# Fitting a minibinder to a bacterial thioredoxin

The binder covered a patch of thioredoxin from a Clostridiales bacterium, running from the tryptophan beside the redox-active cysteines, across neighbouring loops, to a helix bearing both acidic and hydrophobic side chains.

Target sequence: MLKHLEREDNLGEIKKGKKVLVDYFATWCMPCKMLSPILEEVAEADKEVTIVKVDIDEFEQEAVMAGIRSVPTLVYYKDGKEAKRVSGVHTKEEILEIINKY

The starting design was a helical minibinder of 91 residues: RKEELVEEFFEVFREAARELRERFGFDDDELKRFKFLFVRAMYGDLLDIDDDSESYEEARRRFLRRARSQLRRMARRFKDNDHDELIEALQ

Predicted structure:
């Protein structure tokens, strides 16, 4: 499943899921635009992962508290714990390796 | 404490944003990119604040003063150079 975080959502609760990949992005960020279709492919290939896209300009507090210093930044949570974080554009295969290894 | 400080920090930016838009012609994307650079420039200072410290209020005031100074410095650089410098800084 892939969704954009909405104001009524609770990101802290979403992160407690079994297999959660958070994409911190910005609408002005070209690499973020390149990553977006790749994340759609990841979501199609792995039906167990929940991918949540977080616009850092809409969710300023969440982005700062998460320590986001560059966009895009992907943060993988396994069973509610941060397992890995990477920045920049990554291939479908690299992302699938992250969410299946950790 | 720190959650309130983060809100005050973003309020420093919002106070300046109207002038950046009106006087310098920033569109929404330019403001968002400028905000990101501002946040990144101040992120180390924000992390250094210990919200359990006896001197928290002094550290908070110093941080907000530095944030305002950083905004003026960044705005001056942008005014002296075209928007291209800001775009380059985001790479």
């Amino acid at each position: 499943m892939l969704k954009h975080l909405e104001r009524e959502d609770n990101l802290g609760e979403i992160k407690k899921g079994k297999k959660v990949l958070v994409d911190y992005f910005a609408t002005w960020c070209m690499p973020c635009k390149m990553l977006s279709p790749i994340l759609e492919e990841v979501a199609e290939a792995d039906k167990e992962v929940t991918i949540v896209k977080v616009d850092i300009d809409e969710f300023e507090q969440e982005a700062v508290m998460a320590g986001i210093r560059s966009v895009p930044t992907l943060v993988y949570y396994k069973d509610g714990k941060e397992a890995k974080r990477v920045s920049g554009v990554h291939t479908k295969e690299e992302i699938l390796e992250i969410i299946n290894k950790y | 404490r720190k959650e309130e400080l983060v809100e005050e920090f973003f309020e420093v930016f919002r106070e300046a944003a109207r002038e950046l838009r009106e006087r310098f012609g920033f569109d929404d994307d330019e403001l968002k990119r400028f905000k990101f650079l501002f946040v990144r420039a101040m992120y180390g200072d924000l992390l250094d604040i210990d919200d359990d410290s006896e001197s928290y209020e002094e550290a908070r005031r110093r941080f907000l003063r530095r944030a305002r100074s950083q905004l003026r410095r960044m705005a001056r650089r942008f005014k002296d150079n075209d928007h291209d410098e800001l775009i380059e800084a985001l790479q």

Its first helix lay against target E60, Q61 and V64. Its second reached target W28, I56, D57 and the loop around R69, while its fourth touched W28. All structures and outcomes here were computed, and none was measured. Each trial made several replacements in the parent sequence, meaning the best design up to that point.

Trial 1. In the model, E3D/K32E/F36L appeared to leave the binder far worse at binding the target. The binder shifted to a different pose. Its position 3 traded a backbone hydrogen bond with target Q61 for contact with T27. Binder K32 had rested against target W28 and D57, and F36 against W28, I56, R69 and S70, but now L36 lay on target M34 and E32 only grazed it. Placing a negative charge near D57 may have discouraged the original pose, although no replacement was tested alone.

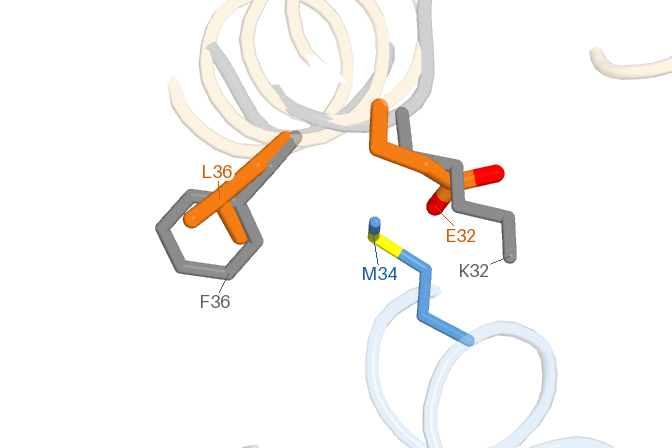
F36L and K32E near target M34, with the old binder laid onto the new pose, old side chains in gray, new ones in orange and target residues in blue. In every panel, a dashed line is a polar contact in that particular model; some don't hold up in repeat predictions, and the text doesn't count them.

Trial 2. In the K2R/F10L/F36L/I49V variant, the predicted interaction was greatly strengthened. In the second helix, L36 kept the phenylalanine's contacts and added target V71, suggesting that a smaller, branched side chain fitted well among these loops. In the first helix, L10 added target Q61 to E60 and V64, while R2, previously a lysine with no stable contact, joined E3 and V6 against target M65. Binder position 49, in a loop, stayed unengaged. Binder D29 and Y43 lost their hold on target W28 and V64, respectively. F36L had also been in trial 1, so its effect could not be judged apart from its companions. This variant became the parent sequence.

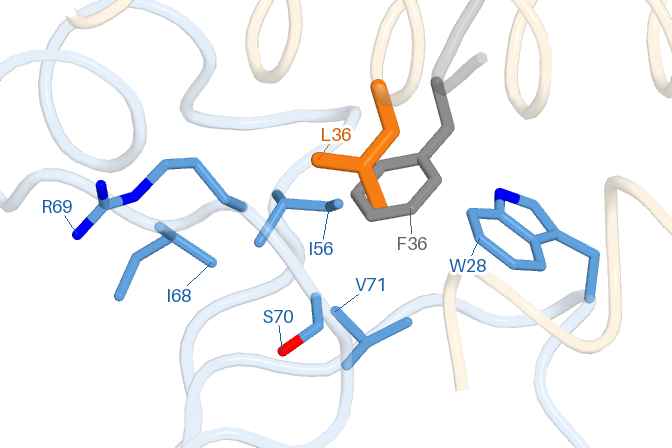
F36L among target W28, I56 and the loop from I68 to V71.

Trial 3. With R23E/K35R/D45E/N81L, predicted recognition of the target was about equal to that of the parent sequence. Only position 35, in the second helix, touched the target. Arginine preserved the lysine's salt bridges to target D57 and E60 and added a hydrogen bond to the I56 backbone, so either positive side chain seemed to suit this acidic spot. Elsewhere, binder R33 gained a hydrogen bond to the target W28 backbone and L90 lost one to V71. The parent sequence was kept.

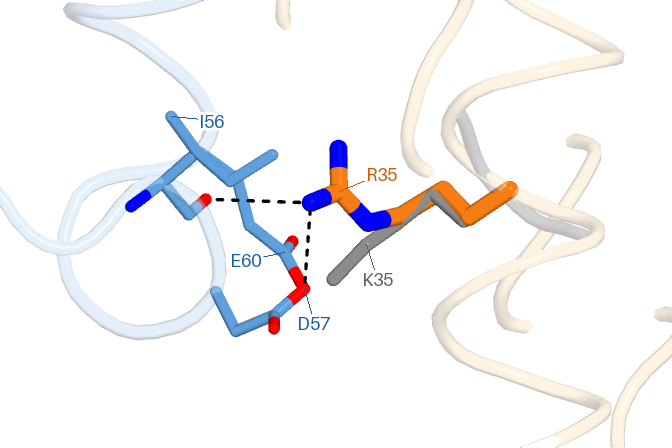
K35R beside target I56, D57 and E60.

Trial 4. Owing to E3S/K32R/L36M/L90F, the modelled complex weakened sharply. No reliable pose emerged, leaving only the old contacts as a guide. Binder E3 had held target Q61 and M65, while K32, L36 and L90 had all leaned on target W28. Longer or bulkier side chains around that tryptophan may have crowded it.

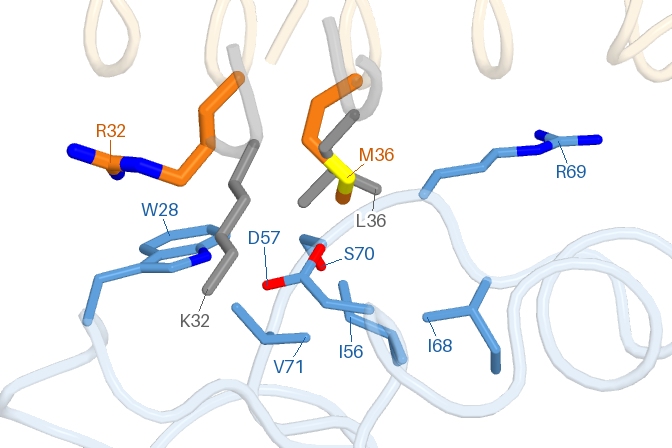
L36M and K32R near target W28, I56, D57 and the loop from I68 to V71.

Trial 5. L10I/R14K/L36R/Q91I appeared to make the binder far worse at binding in the model, and its placement became uncertain. Arginine at binder position 36 put a charge where leucine had nestled against target W28, I56 and V71, close to the positive R69, which seemed a likely cost. The other replacements altered L10's packing on the target helix, R14's salt bridge to target E60 and the terminal Q91's contact with target P31.

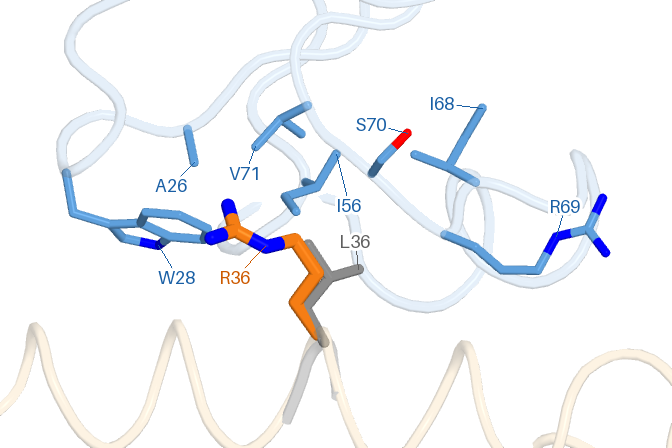
L36R laid onto the earlier design's pose, near target W28, I56, R69 and V71.

Trial 6. In the E19D/E22R/N81M/I87M variant, the predicted interaction was essentially preserved. These positions, in the first helix, a loop and the fourth helix, made no lasting target contact before or after. That probably explained why even a charge reversal was tolerated. The parent sequence stayed in place.

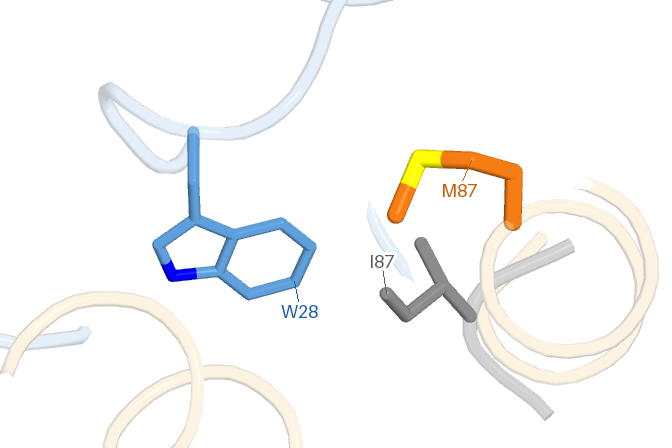
I87M shown with target W28.

Trial 7. With V6T/L36H/R40Y, computed recognition was far poorer than in the parent sequence, and no dependable pose was found. Binder V6 had sat against target Q61, V64 and M65, and R40 along target R69. Threonine at 6 and histidine at 36 brought polar groups into largely hydrophobic contacts, where burying them may have been costly. The tyrosine could also have contributed.

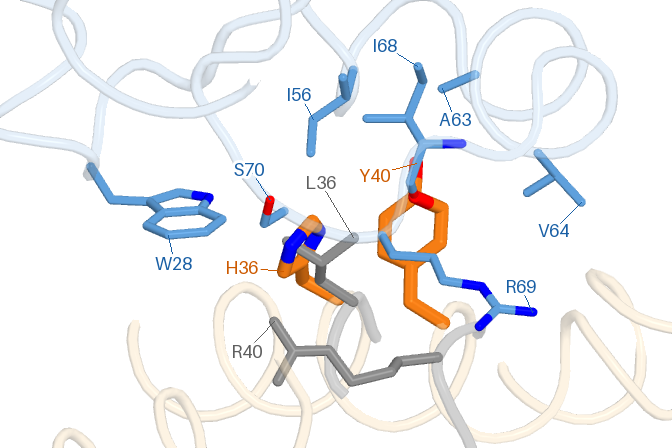
L36H and R40Y near target W28, I56, V64 and R69.

Trial 8. R14D/V39A/R40K greatly weakened the predicted complex, leaving its arrangement unresolved. Aspartate at binder position 14 replaced a salt bridge partner of target E60 with a like charge, and alanine at 39 trimmed a side chain that had touched target V64. Both were plausible costs. Lysine at 40 retained the charge and much of the length of the arginine that had lain on target R69.

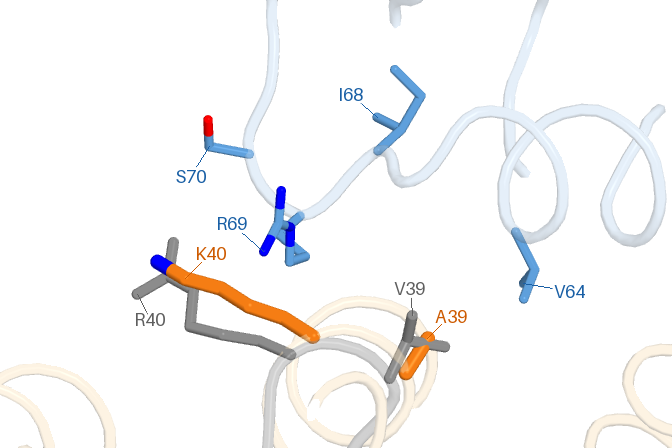
R40K and V39A laid onto the earlier design's pose, near target V64, I68, R69 and S70.

Trial 9. In the model, E3M/L10H/K35P/L36W left the binder far worse at binding, with no trustworthy pose. Proline removed binder K35's charge from beside target D57 and E60 and probably distorted the second helix. Next door, tryptophan may have been too large for the space L36 had filled. The first helix also changed where it had met target Q61, V64 and M65, so no single cause stood out.

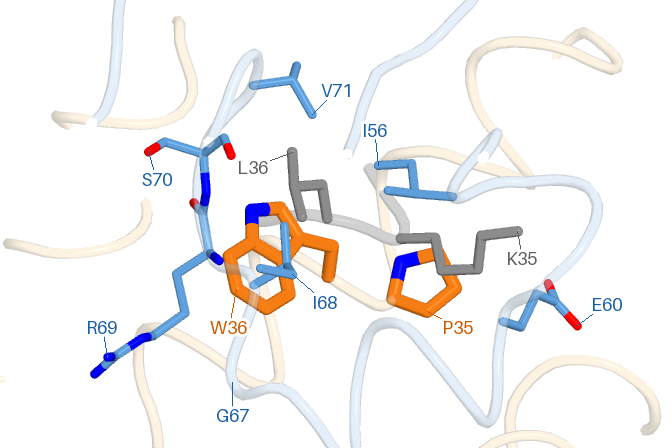
L36W and K35P laid onto the earlier design's pose, near target I56, E60 and the loop from G67 to V71.

Trial 10. In the F9Y/K35R/V39A/R40Y variant, the modelled interaction was much weaker, and the binder could not be placed with confidence. Binder F9 had made no regular target contact, and K35R had been tolerated in trial 3. Suspicion therefore fell on V39A, facing target V64, and R40Y, facing target R69. Each had appeared in another large loss, though never alone.

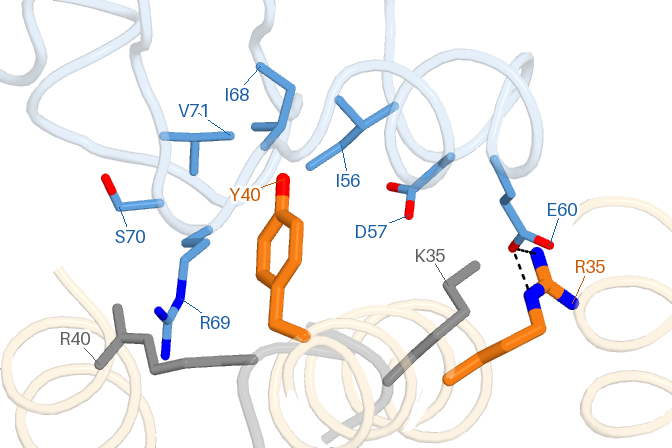
K35R and R40Y near target D57, E60 and R69.

Trial 11. With E7R/R40K/L90I, predicted recognition improved over the parent sequence. Binder K40 still lay along target R69, and I90, in the fourth helix, retained both the packing on target W28 and the backbone hydrogen bond to V71. Position 7 gave up a backbone hydrogen bond to target Q61 and only brushed it, while binder R33 gained one to the W28 backbone. The contacts did not clearly explain the gain, though a positive residue at 7 might have suited the acidic target helix. This variant became the parent sequence.

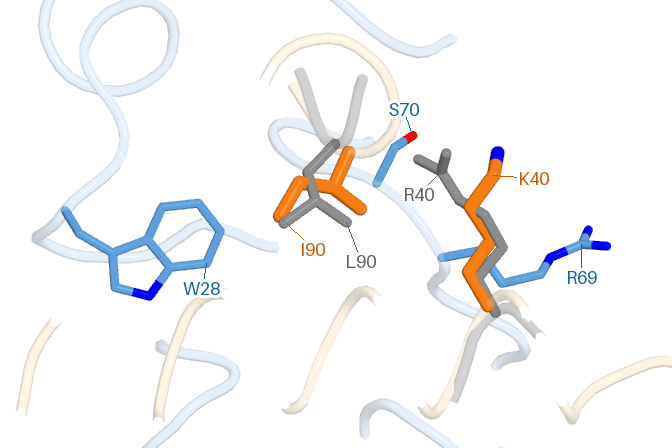
L90I and R40K with target W28, R69 and S70.

Trial 12. Owing to L10A/K35H/L46I, the computed complex weakened greatly and had no settled pose. Alanine removed most of the binder side chain that had covered target E60 and V64. Histidine, shorter than lysine and mostly neutral, was unlikely to sustain the salt bridges to target D57 and E60. Binder L46 had only skimmed target V64.

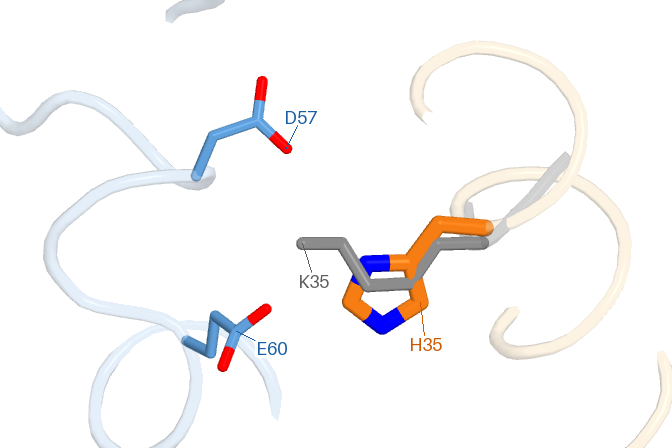
K35H laid onto the earlier design's pose, beside target D57 and E60.

Trial 13. R2M/L10F/K40R/I90W appeared to leave the modelled binder far worse at binding. Binder M2 still touched target M65, F10 still met E60 and V64, and R40 swapped packing on R69 for a hydrogen bond to its backbone. W90, however, lost both of the isoleucine's partners, target W28 and V71. Binder L36 also slipped off target S70 and V71, and K35 stopped packing against E60. The larger rings may have kept the helices from seating closely.

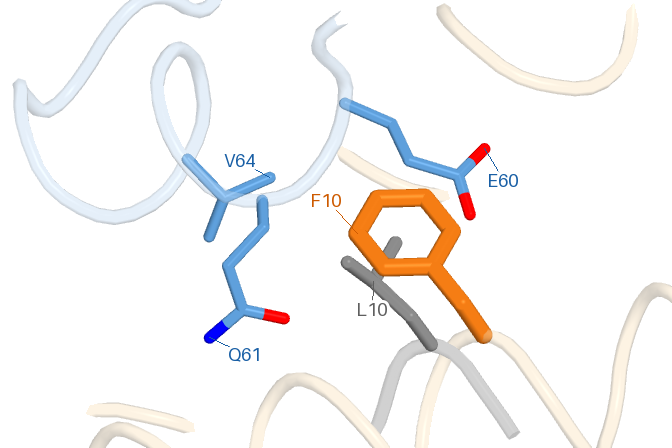
L10F against target E60, Q61 and V64.

Trial 14. In the E3P/R33G/L36F/K40L variant, the predicted interaction was severely weakened, and no credible pose remained. Glycine removed the binder R33 side chain from target W28. Both it and proline at 3, beside target Q61 and M65, could have destabilized their helices. Position 36 also grew bulkier, and position 40 lost its charged tip beside target R69.

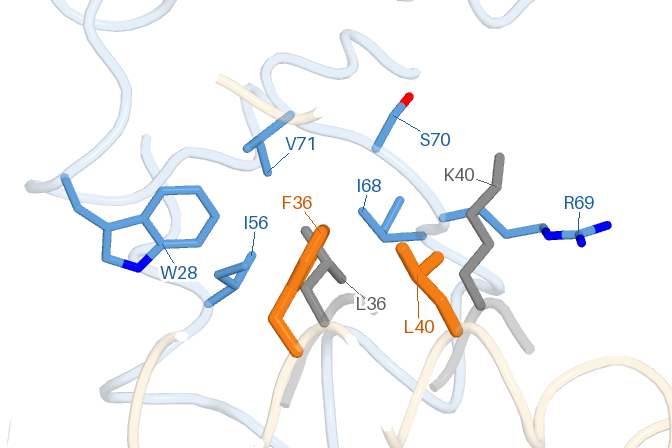
L36F and K40L near target W28, I56 and the loop from I68 to V71.

Trial 15. With R7L/L36F/K40H, predicted recognition was far poorer than in the parent sequence. Locally, little seemed amiss: binder L7 rested on target Q61, F36 kept all the leucine's partners, and H40 added a hydrogen bond to the target R69 backbone. Elsewhere, binder E3 lost its hydrogen bond to Q61, L10 its contact with V64, and K35 its salt bridge to D57. Bulkier rings in the second helix may have nudged the rest of the interface out of position.

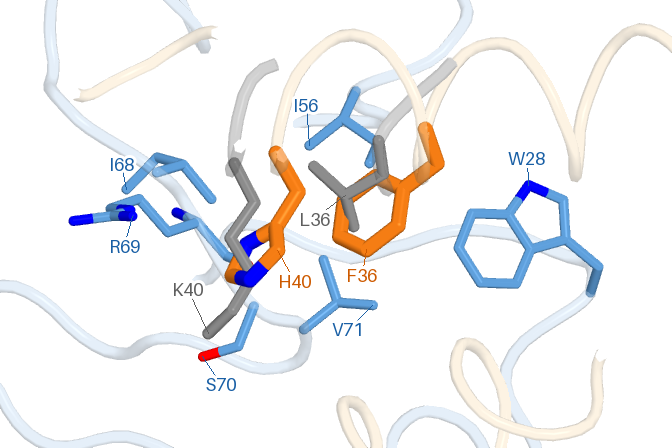
L36F and K40H with target W28, I56, R69 and V71.

Trial 16. R2Q/E3D/L46V greatly weakened the modelled complex, and the pose was uncertain. Every replacement shortened a side chain. Binder R2 and E3 had both covered target M65, with E3 also hydrogen bonding to Q61, whereas L46 had made only glancing contact with V64. Lost reach at the start of the first helix was a plausible explanation.

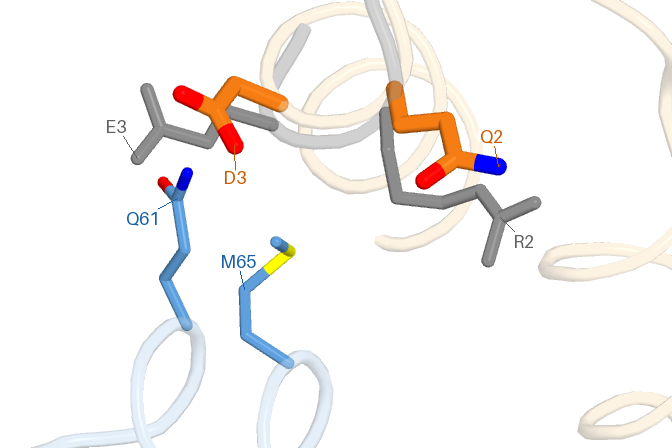
E3D and R2Q near target Q61 and M65.

The best design was that of trial 11, carrying K2R/E7R/F10L/F36L/R40K/I49V/L90I. It was predicted to bind far better than the starting design, with a confidently modelled interface.

Final sequence: RREELVREFLEVFREAARELRERFGFDDDELKRFKLLFVKAMYGDLLDVDDDSESYEEARRRFLRRARSQLRRMARRFKDNDHDELIEAIQ

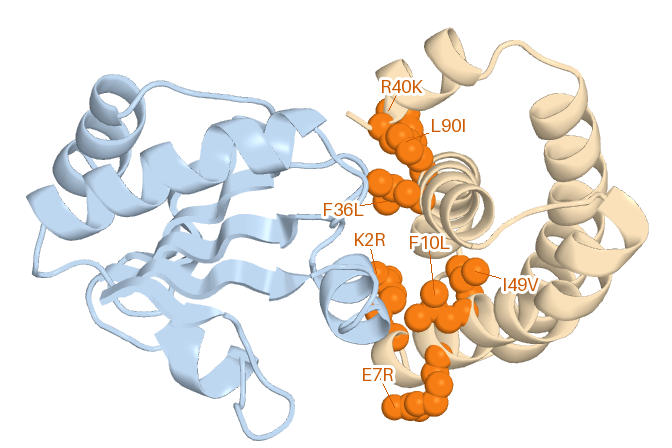
The whole final complex, with the target in pale blue, the binder in pale orange and side chains that differ from the start as orange spheres.

Because replacements always came in groups, preferences at single positions remained inferences. The predictions favored moderately sized aliphatic side chains at the heart of the binder's interface: leucine at 36 among target W28, I56 and the R69 to V71 loop, and isoleucine or leucine at 90 against W28. Binder V6, L10 and V39 covered target V64, while the long R2 and E3 reached M65.

Around that core, the predictions favored positive charge facing target D57 and E60, from arginine at binder position 14 and lysine or arginine at 35. Binder K32 and R33 lay against target W28, and a flexible lysine or arginine at 40 lay along R69 with Y43 nearby. They disfavored designs with acidic residues facing the target's acids, polar groups at 36, large rings at 36, 40 or 90, alanine at 10 or 39, and proline or glycine in the contacting helices.